# Shaping a nanobody against ribosomal protein bS16

A methionine on a helix, flanked by valines and leucines, gave this binding site a hydrophobic centre. The target was the small ribosomal subunit protein bS16 from Xylella fastidiosa, and the binder was a nanobody. Every structure and binding outcome here was predicted by computation rather than measured.

Target sequence: MVKIRLTRGGAKKRPFYQIIVTDSRNKRDGRNIERVGHYNPVAQGAESRVVLNMARVEHWVRNGAQLTDKVRSLLKEVSKTQATAA

Starting nanobody: QGQLVESGGGLVQPGGSLRLSCADAGDTSSGSFMAWYRQAPGKERELVARIILGGITYYADFVKGRFTISRDNAKSTLYLQMNSLKPEDTAMYYCAREDFIGGRIIDAYWGQGTRVTVSA

The predicted pose of the binder on its target:
């Protein structure tokens, strides 16, 4: 099963998550296929809270990847973002 | 390289319905967000609705369930079904293509708009 999910990284006092594509089928405990972004729950100032390569996420979703609830929630948060005028 | 062409605007009475269309001719960029914005005279442009991958949608609070955004990928067309229209919905409505890069929506690209007027 191909999933897009969070994996915890960063320092213990500064949580930071990678957003990764994994395949848990026919492999041990899932294999990281691709990193498609990151999530910084404690972002401040100029730091970005959510960074995603949407073309890659769309590719995997079209090919049957499932979104975890947390990733779906992040995409919902992203969908609320106001555009910056060019 | 692409053009966004809106249509379907017009004059309607309060409580009426309109369906806006946006043709995205000549551009099939992957990963882009599609959105409807509106701008009333003398006011700032404001987001009405957005659709992204996986059918995830967002609606501004003022929509209150009255509008539905949808996309037909086979026809490269974005729609906004507007029901229960109110005079305050009077505005120019713009279709936009947007990219999400570095945590921000940037490189917005829009058409020339279609006018919606709601008056008794």
């Amino acid at each position: 099963m191909v999933k897009i999910r969070l994996t915890r990284g960063g320092a213990k006092k500064r949580p930071f998550y990678q957003i990764i594509v994994t395949d848990s089928r026919n492999k041990r405990d899932g294999r990281n296929i691709e990193r498609v972004g990151h999530y910084n729950p404690v972002a401040q100032g100029a730091e970005s809270r959510v960074v995603l390569n949407m073309a890659r996420v769309e590719h995997w979703v079209r090919n049957g990847a499932q979104l975890t609830d947390k990733v779906r929630s992040l995409l919902k948060e992203v969908s609320k973002t106001q555009a910056t005028a060019a | 390289q692409g053009q966004l062409v809106e249509s379907g605007g017009g004059l309607v009475q309060p409580g009426g319905s309109l369906r806006l269309s946006c043709a995205d001719a000549g551009d099939t960029s992957s990963g882009s967000f599609m959105a409807w914005y509106r701008q009333a005279p003398g006011k700032e442009r404001e987001l009405v609705a957005r659709i992204i991958l996986g059918g995830i949608t967002y609606y501004a609070d003022f929509v209150k369930g009255r509008f539905t955004i949808s996309r037909d990928n086979a026809k490269s067309t974005l729609y906004l079904q507007m029901n229960s229209l109110k005079p305050e919905d009077t505005a120019m409505y713009y279709c936009a293509r947007e990219d999400f890069i570095g945590g921000r929506i940037i490189d917005a690209y829009w058409g020339q708009g279609t006018r919606v007027t709601v008056s008794a």

Numbering ran sequentially along each chain, without an antibody scheme. Each round mutated the nanobody and compared the variant with the baseline, the best design up to that point.

## CDR2 and CDR3 at the helical face

Round 1 changed I to T at position 52, in CDR2, where isoleucine had rested against target L75 and S79. The variant scored far below the baseline and was discarded. No reliable pose emerged, perhaps because threonine, though also branched near the backbone, was too short and polar to cover that patch.

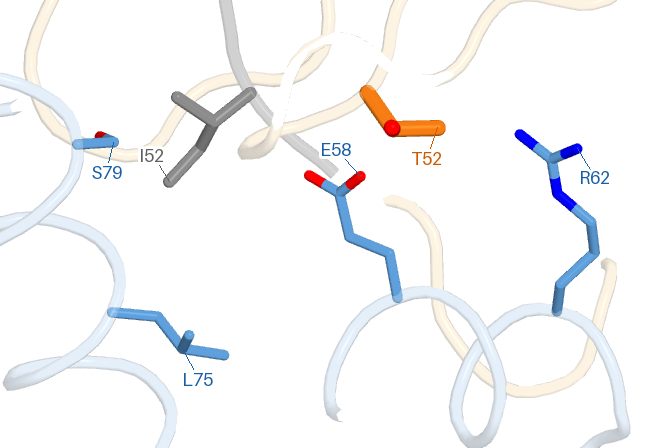
I to T at position 52, with the old side chain gray, the new one orange, and target E58, R62, L75 and S79 blue. Throughout, dashed lines are the polar contacts of just the one model drawn; the description keeps to bonds found in a majority of the models.

Round 2 changed F to Y at position 100, in CDR3, whose ring had lain against target M54 and V78. Predicted affinity was higher, and the mutation entered the baseline. Tyrosine kept both contacts, reached target L52 and hydrogen-bonded to the backbone of target V50. Its hydroxyl probably added a polar anchor at no cost to ring packing.

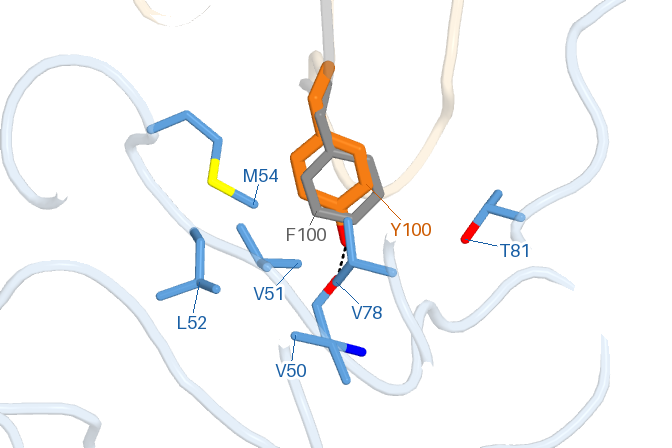
F to Y at position 100, with target V50, L52, M54 and V78.

Round 3 tried T to E at position 57, a CDR2 residue whose backbone had hydrogen-bonded to target K76. The predicted effect was neutral, so threonine stayed. The bond survived, as might be expected of an interaction that did not use the binder's side chain.

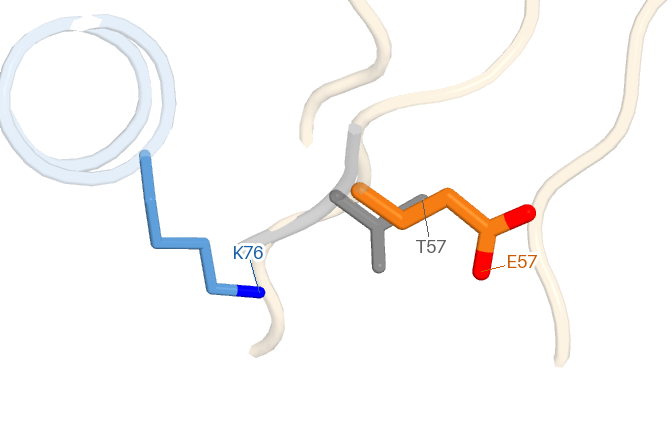
T to E at position 57, with target K76.

Round 4 combined I to L at position 52 with Y to F at position 100. The isoleucine had touched target L75 and S79, and the tyrosine target V50, L52, M54 and V78. The pair underperformed severely in silico and was dropped. It could not be placed with confidence. Since this variant differed from the starting design only by the leucine, position 52 seemed to need isoleucine's shape as well as its hydrophobicity.

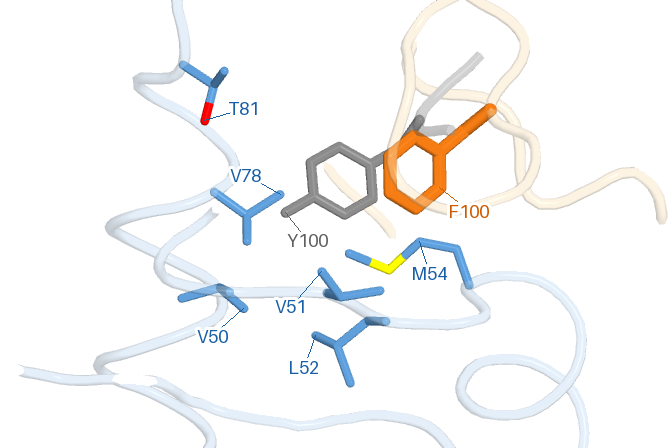
Y to F at position 100, overlaid on the baseline pose, with target V50, L52, M54 and V78.

Round 5 paired L to Y at position 53 with G to Y at position 102. The CDR2 leucine had nestled against target M54, V57 and E58, while the CDR3 glycine's backbone had bonded to target S48. Predicted affinity was much lower, and neither mutation was kept. The complex had no dependable pose. Either bulky ring might have crowded the interface, but their effects could not be separated.

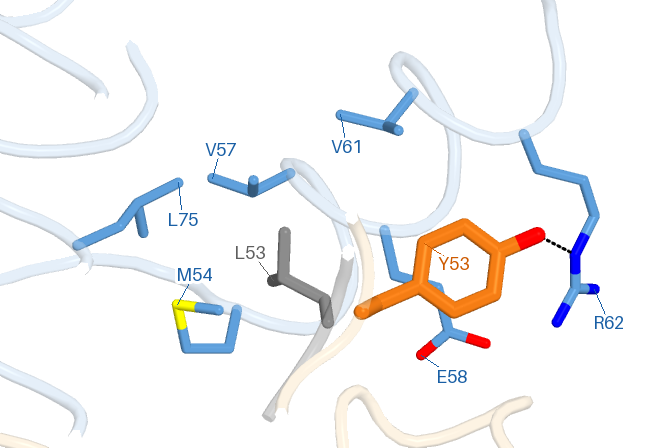
L to Y at position 53, with target M54, V57, E58 and L75.

## Along the CDR2 turn and the CDR3 flank

Round 6 changed G to L at position 54, a CDR2 site with no lasting target contact. This variant outperformed the baseline in silico and replaced it. Leucine reached target V61, plausibly extending the hydrophobic interface where glycine had offered no side chain.

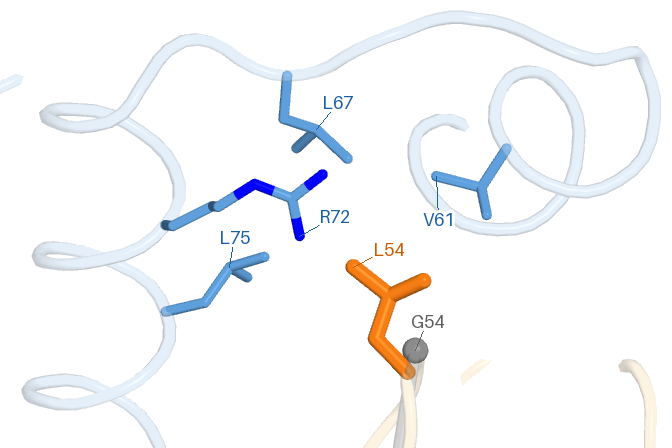
G to L at position 54, with target V61, L67, R72 and L75.

Round 7 tested R to H at position 104, in CDR3, where arginine had hydrogen-bonded to the backbone of target A46. The mutation was predicted to be tolerated, with no gain, and was not retained. Histidine only grazed target S48 and T84, suggesting that the arginine's bond had contributed little.

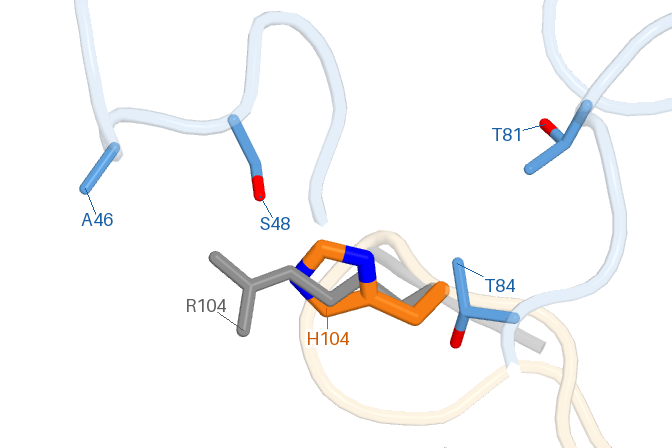
R to H at position 104, with target A46, S48 and T84.

Round 8 changed I to E at position 56, in CDR2, where isoleucine had leaned on target L75 and K76. The predicted effect was strongly negative, and isoleucine stayed. Glutamate still touched target K76 but lost L75, while binder I52 gained contact with target V78. The nearby lysine apparently could not make up for placing a charge beside a hydrophobic patch.

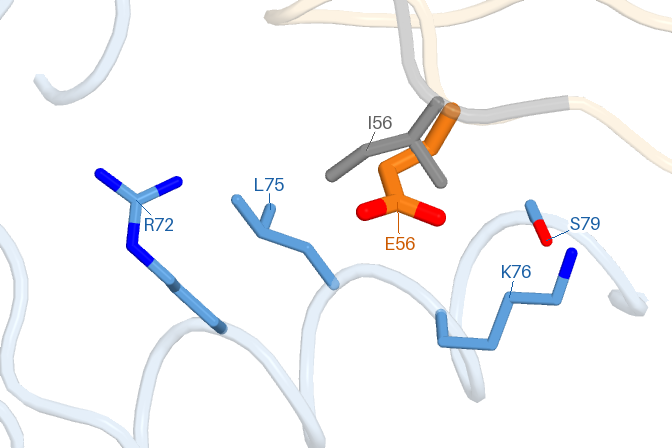
I to E at position 56, with target R72, L75, K76 and S79.

Round 9 tried D to V at position 107, a CDR3 residue without a persistent partner on the target. The variant scored above the baseline and was carried forward. Valine merely brushed target A83. Elsewhere, binder I106 gained contact with target A86, while binder L53 and Y100 lost target E58 and T81, respectively. These shifts did not clearly explain the gain.

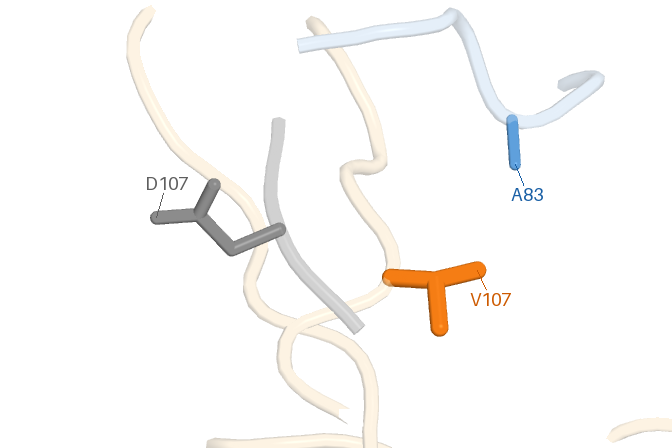
D to V at position 107, with target A83.

## The polar rim

Round 10 joined two CDR2 mutations, R to S at position 50 and Y to E at position 58. Arginine had touched target S79 and hydrogen-bonded to the backbones of target S79 and T81, while tyrosine had covered target S79 and K80. The combination was predicted to be highly damaging and was rejected. No trustworthy pose remained. Losing a long hydrogen-bond donor and an aromatic surface together may have released the end of the target helix, though neither could be blamed alone.

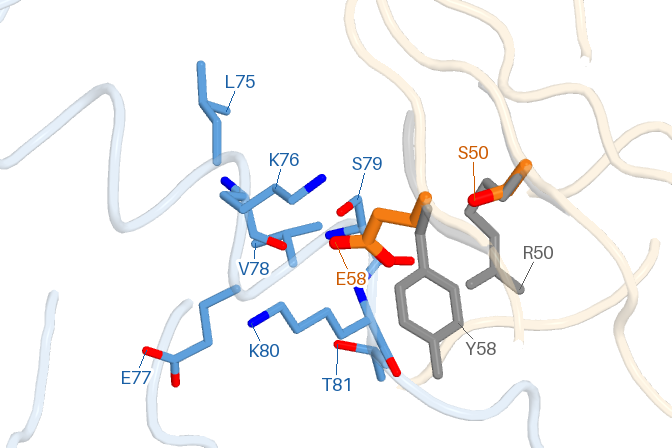
R to S at position 50 and Y to E at position 58, overlaid on the baseline pose, with target S79, K80 and T81.

Round 11 combined S to Y at position 30, in CDR1, with V to L at position 107. Serine had lightly touched target A55 and E58, and valine target A83. Predicted affinity was lower, so the baseline stood. Tyrosine settled against target A55, and leucine formed a backbone-to-backbone hydrogen bond with target T84. However, binder G31 lost its bond to target E58, and binder I52 and L53 lost target L75 and V57, respectively. The pair seemed to have traded central contacts for peripheral ones.

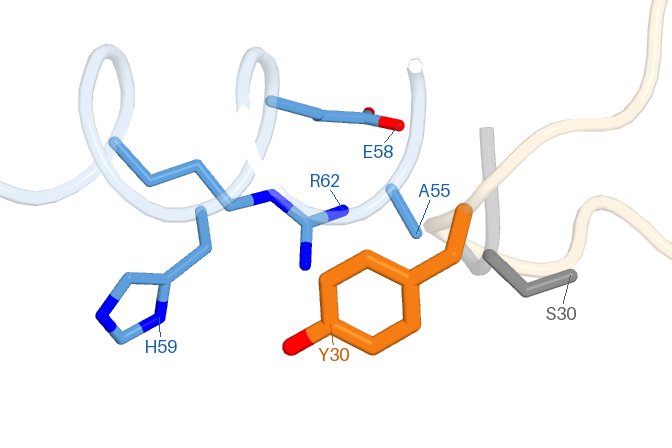
S to Y at position 30, with target A55, E58, H59 and R62.

## The tip of CDR3

Round 12 tested R to W at position 104, where arginine by then hydrogen-bonded to target T84. The variant scored about level with the baseline and was set aside. Tryptophan only skimmed target A46, S48 and T84, and binder I106 lost target A86. With histidine also tolerated, this position appeared to care little about its side chain.

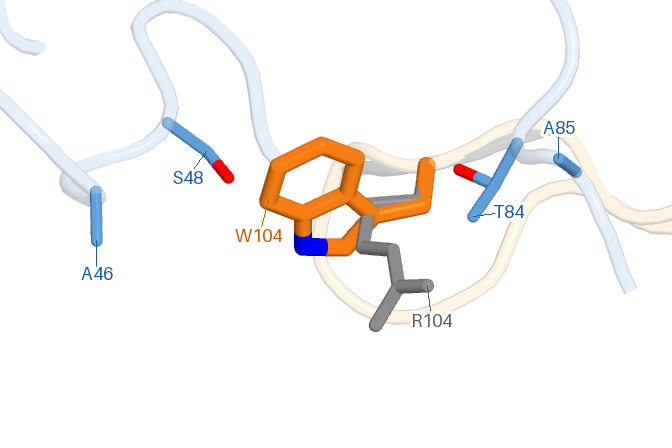
R to W at position 104, with target A46, S48 and T84.

Round 13 changed G to R at position 103, where glycine had made faint contact with target S48, V50, V51 and T81. The predicted effect was negative, and glycine was kept. Arginine touched and hydrogen-bonded to target S48, but binder G102 lost its own backbone bond to that serine. Binder G31 also lost its bond to target E58, and binder L53 exchanged target V57 for L75. Making room for a side chain may have displaced the loop.

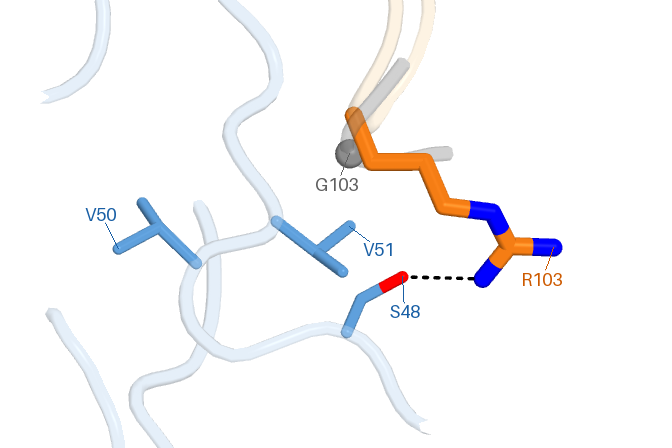
G to R at position 103, with target S48, V50 and V51.

Round 14 tried G to T at position 103, replacing the same lightly touching glycine. This variant underperformed by a wide margin in silico and was discarded. Threonine pressed against target S48, and the bond from binder G102 again vanished, although binder L53 regained target E58. The loop probably needed glycine's small size or flexibility, and branching near the backbone may have been especially awkward.

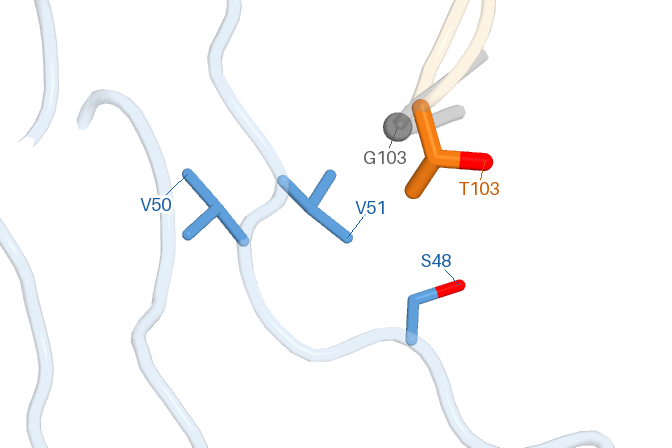
G to T at position 103, with target S48, V50 and V51.

## The target's helices and C-terminal tail

Round 15 changed Y to P at position 58, whose ring had lain across target S79 and K80. Predicted affinity was far lower, and tyrosine stayed. Proline still touched both residues, and binder L53 gained target E58, but binder T57 lost its backbone bond to target K76. Proline likely distorted the neighbouring backbone while offering less surface than tyrosine.

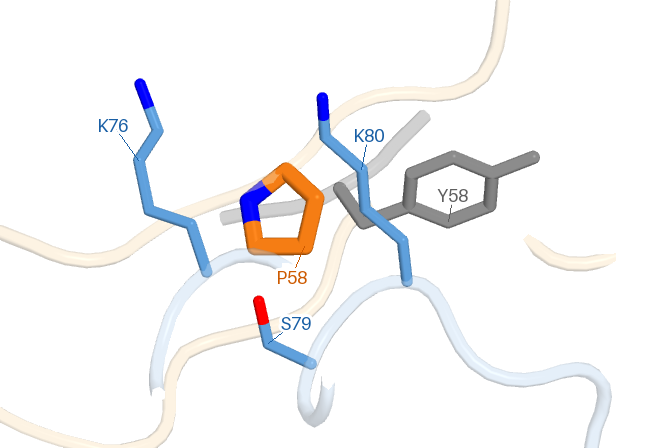
Y to P at position 58, with target K76, S79 and K80.

Round 16 tested I to L at position 106, in CDR3, where isoleucine had contacted target A86. Predicted affinity was essentially unchanged, and the baseline stood. Leucine lay against target T84 instead, apparently swapping one tail contact for another of similar value.

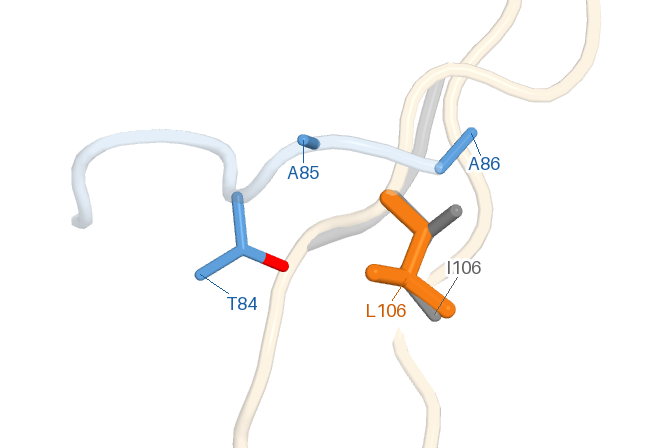
I to L at position 106, with target T84, A85 and A86.

Round 17 paired L to I at position 53 with I to V at position 105. Leucine had touched target M54 and V57, while the CDR3 isoleucine had touched target T81 and A83 and shared a backbone-to-backbone hydrogen bond with target T84. The pair was predicted to be advantageous and was adopted. Binder V105 preserved those tail contacts, and binder I53 added target E58 and L75, though binder L54 lost a contact with target L67. Broader packing at position 53 was a plausible reason, but neither mutation was tested alone.

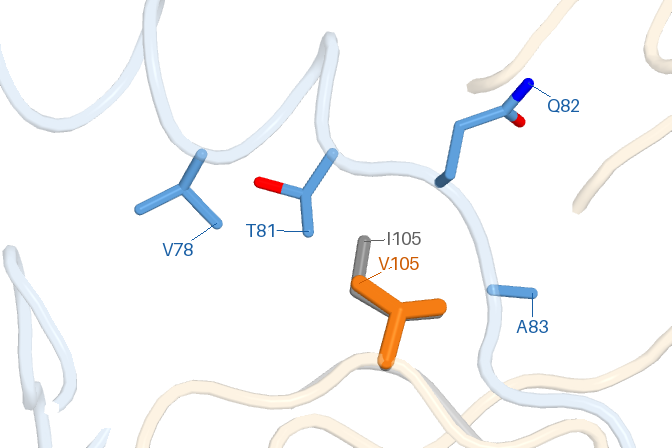
I to V at position 105, with target V78, T81, Q82 and A83.

## The whole interface

The best design came from round 17 and scored far above the start in silico. It carried L to I at position 53, G to L at position 54, F to Y at position 100, I to V at position 105 and D to V at position 107.

Final nanobody: QGQLVESGGGLVQPGGSLRLSCADAGDTSSGSFMAWYRQAPGKERELVARIIILGITYYADFVKGRFTISRDNAKSTLYLQMNSLKPEDTAMYYCAREDYIGGRVIVAYWGQGTRVTVSA

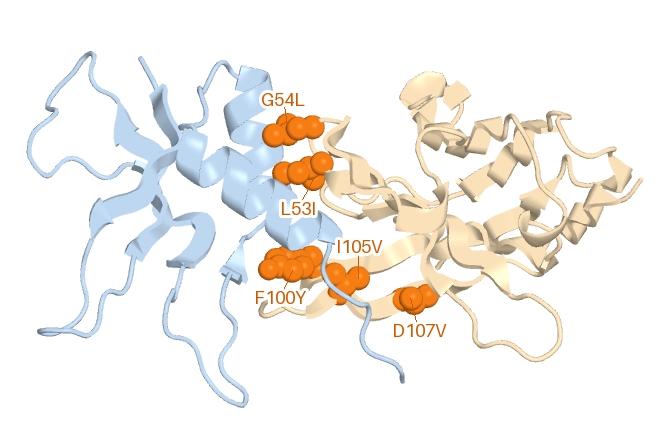
The final complex, with the target pale blue, the binder pale orange and side chains that differ from the start as orange spheres.

The predictions favored a closely fitted hydrophobic surface over target M54, V57, V61, L75 and V78. The binder supplied it through aliphatic I52, I53, L54 and I56 and aromatic F33 and Y100, with the tyrosine also bonding to the target backbone. Around this core, the favored design held the helix end with the long donor R50 and the ring of Y58, and made backbone hydrogen bonds through its G31, T57, G102 and V105. Glycine was preferred at binder position 103 and valine over aspartate at 107, whereas positions 57, 104 and 106 tolerated the substitutions tried.

The predictions disfavored a polar or differently branched residue at binder position 52, a negative charge at 56, proline at 58 and added bulk at 103. They also weighed against tyrosines at 53 and 102 together, serine at 50 with glutamate at 58, and tyrosine at 30 with leucine at 107. Overall, they favored modest additions that preserved the central packing and the backbone hydrogen bonds around it.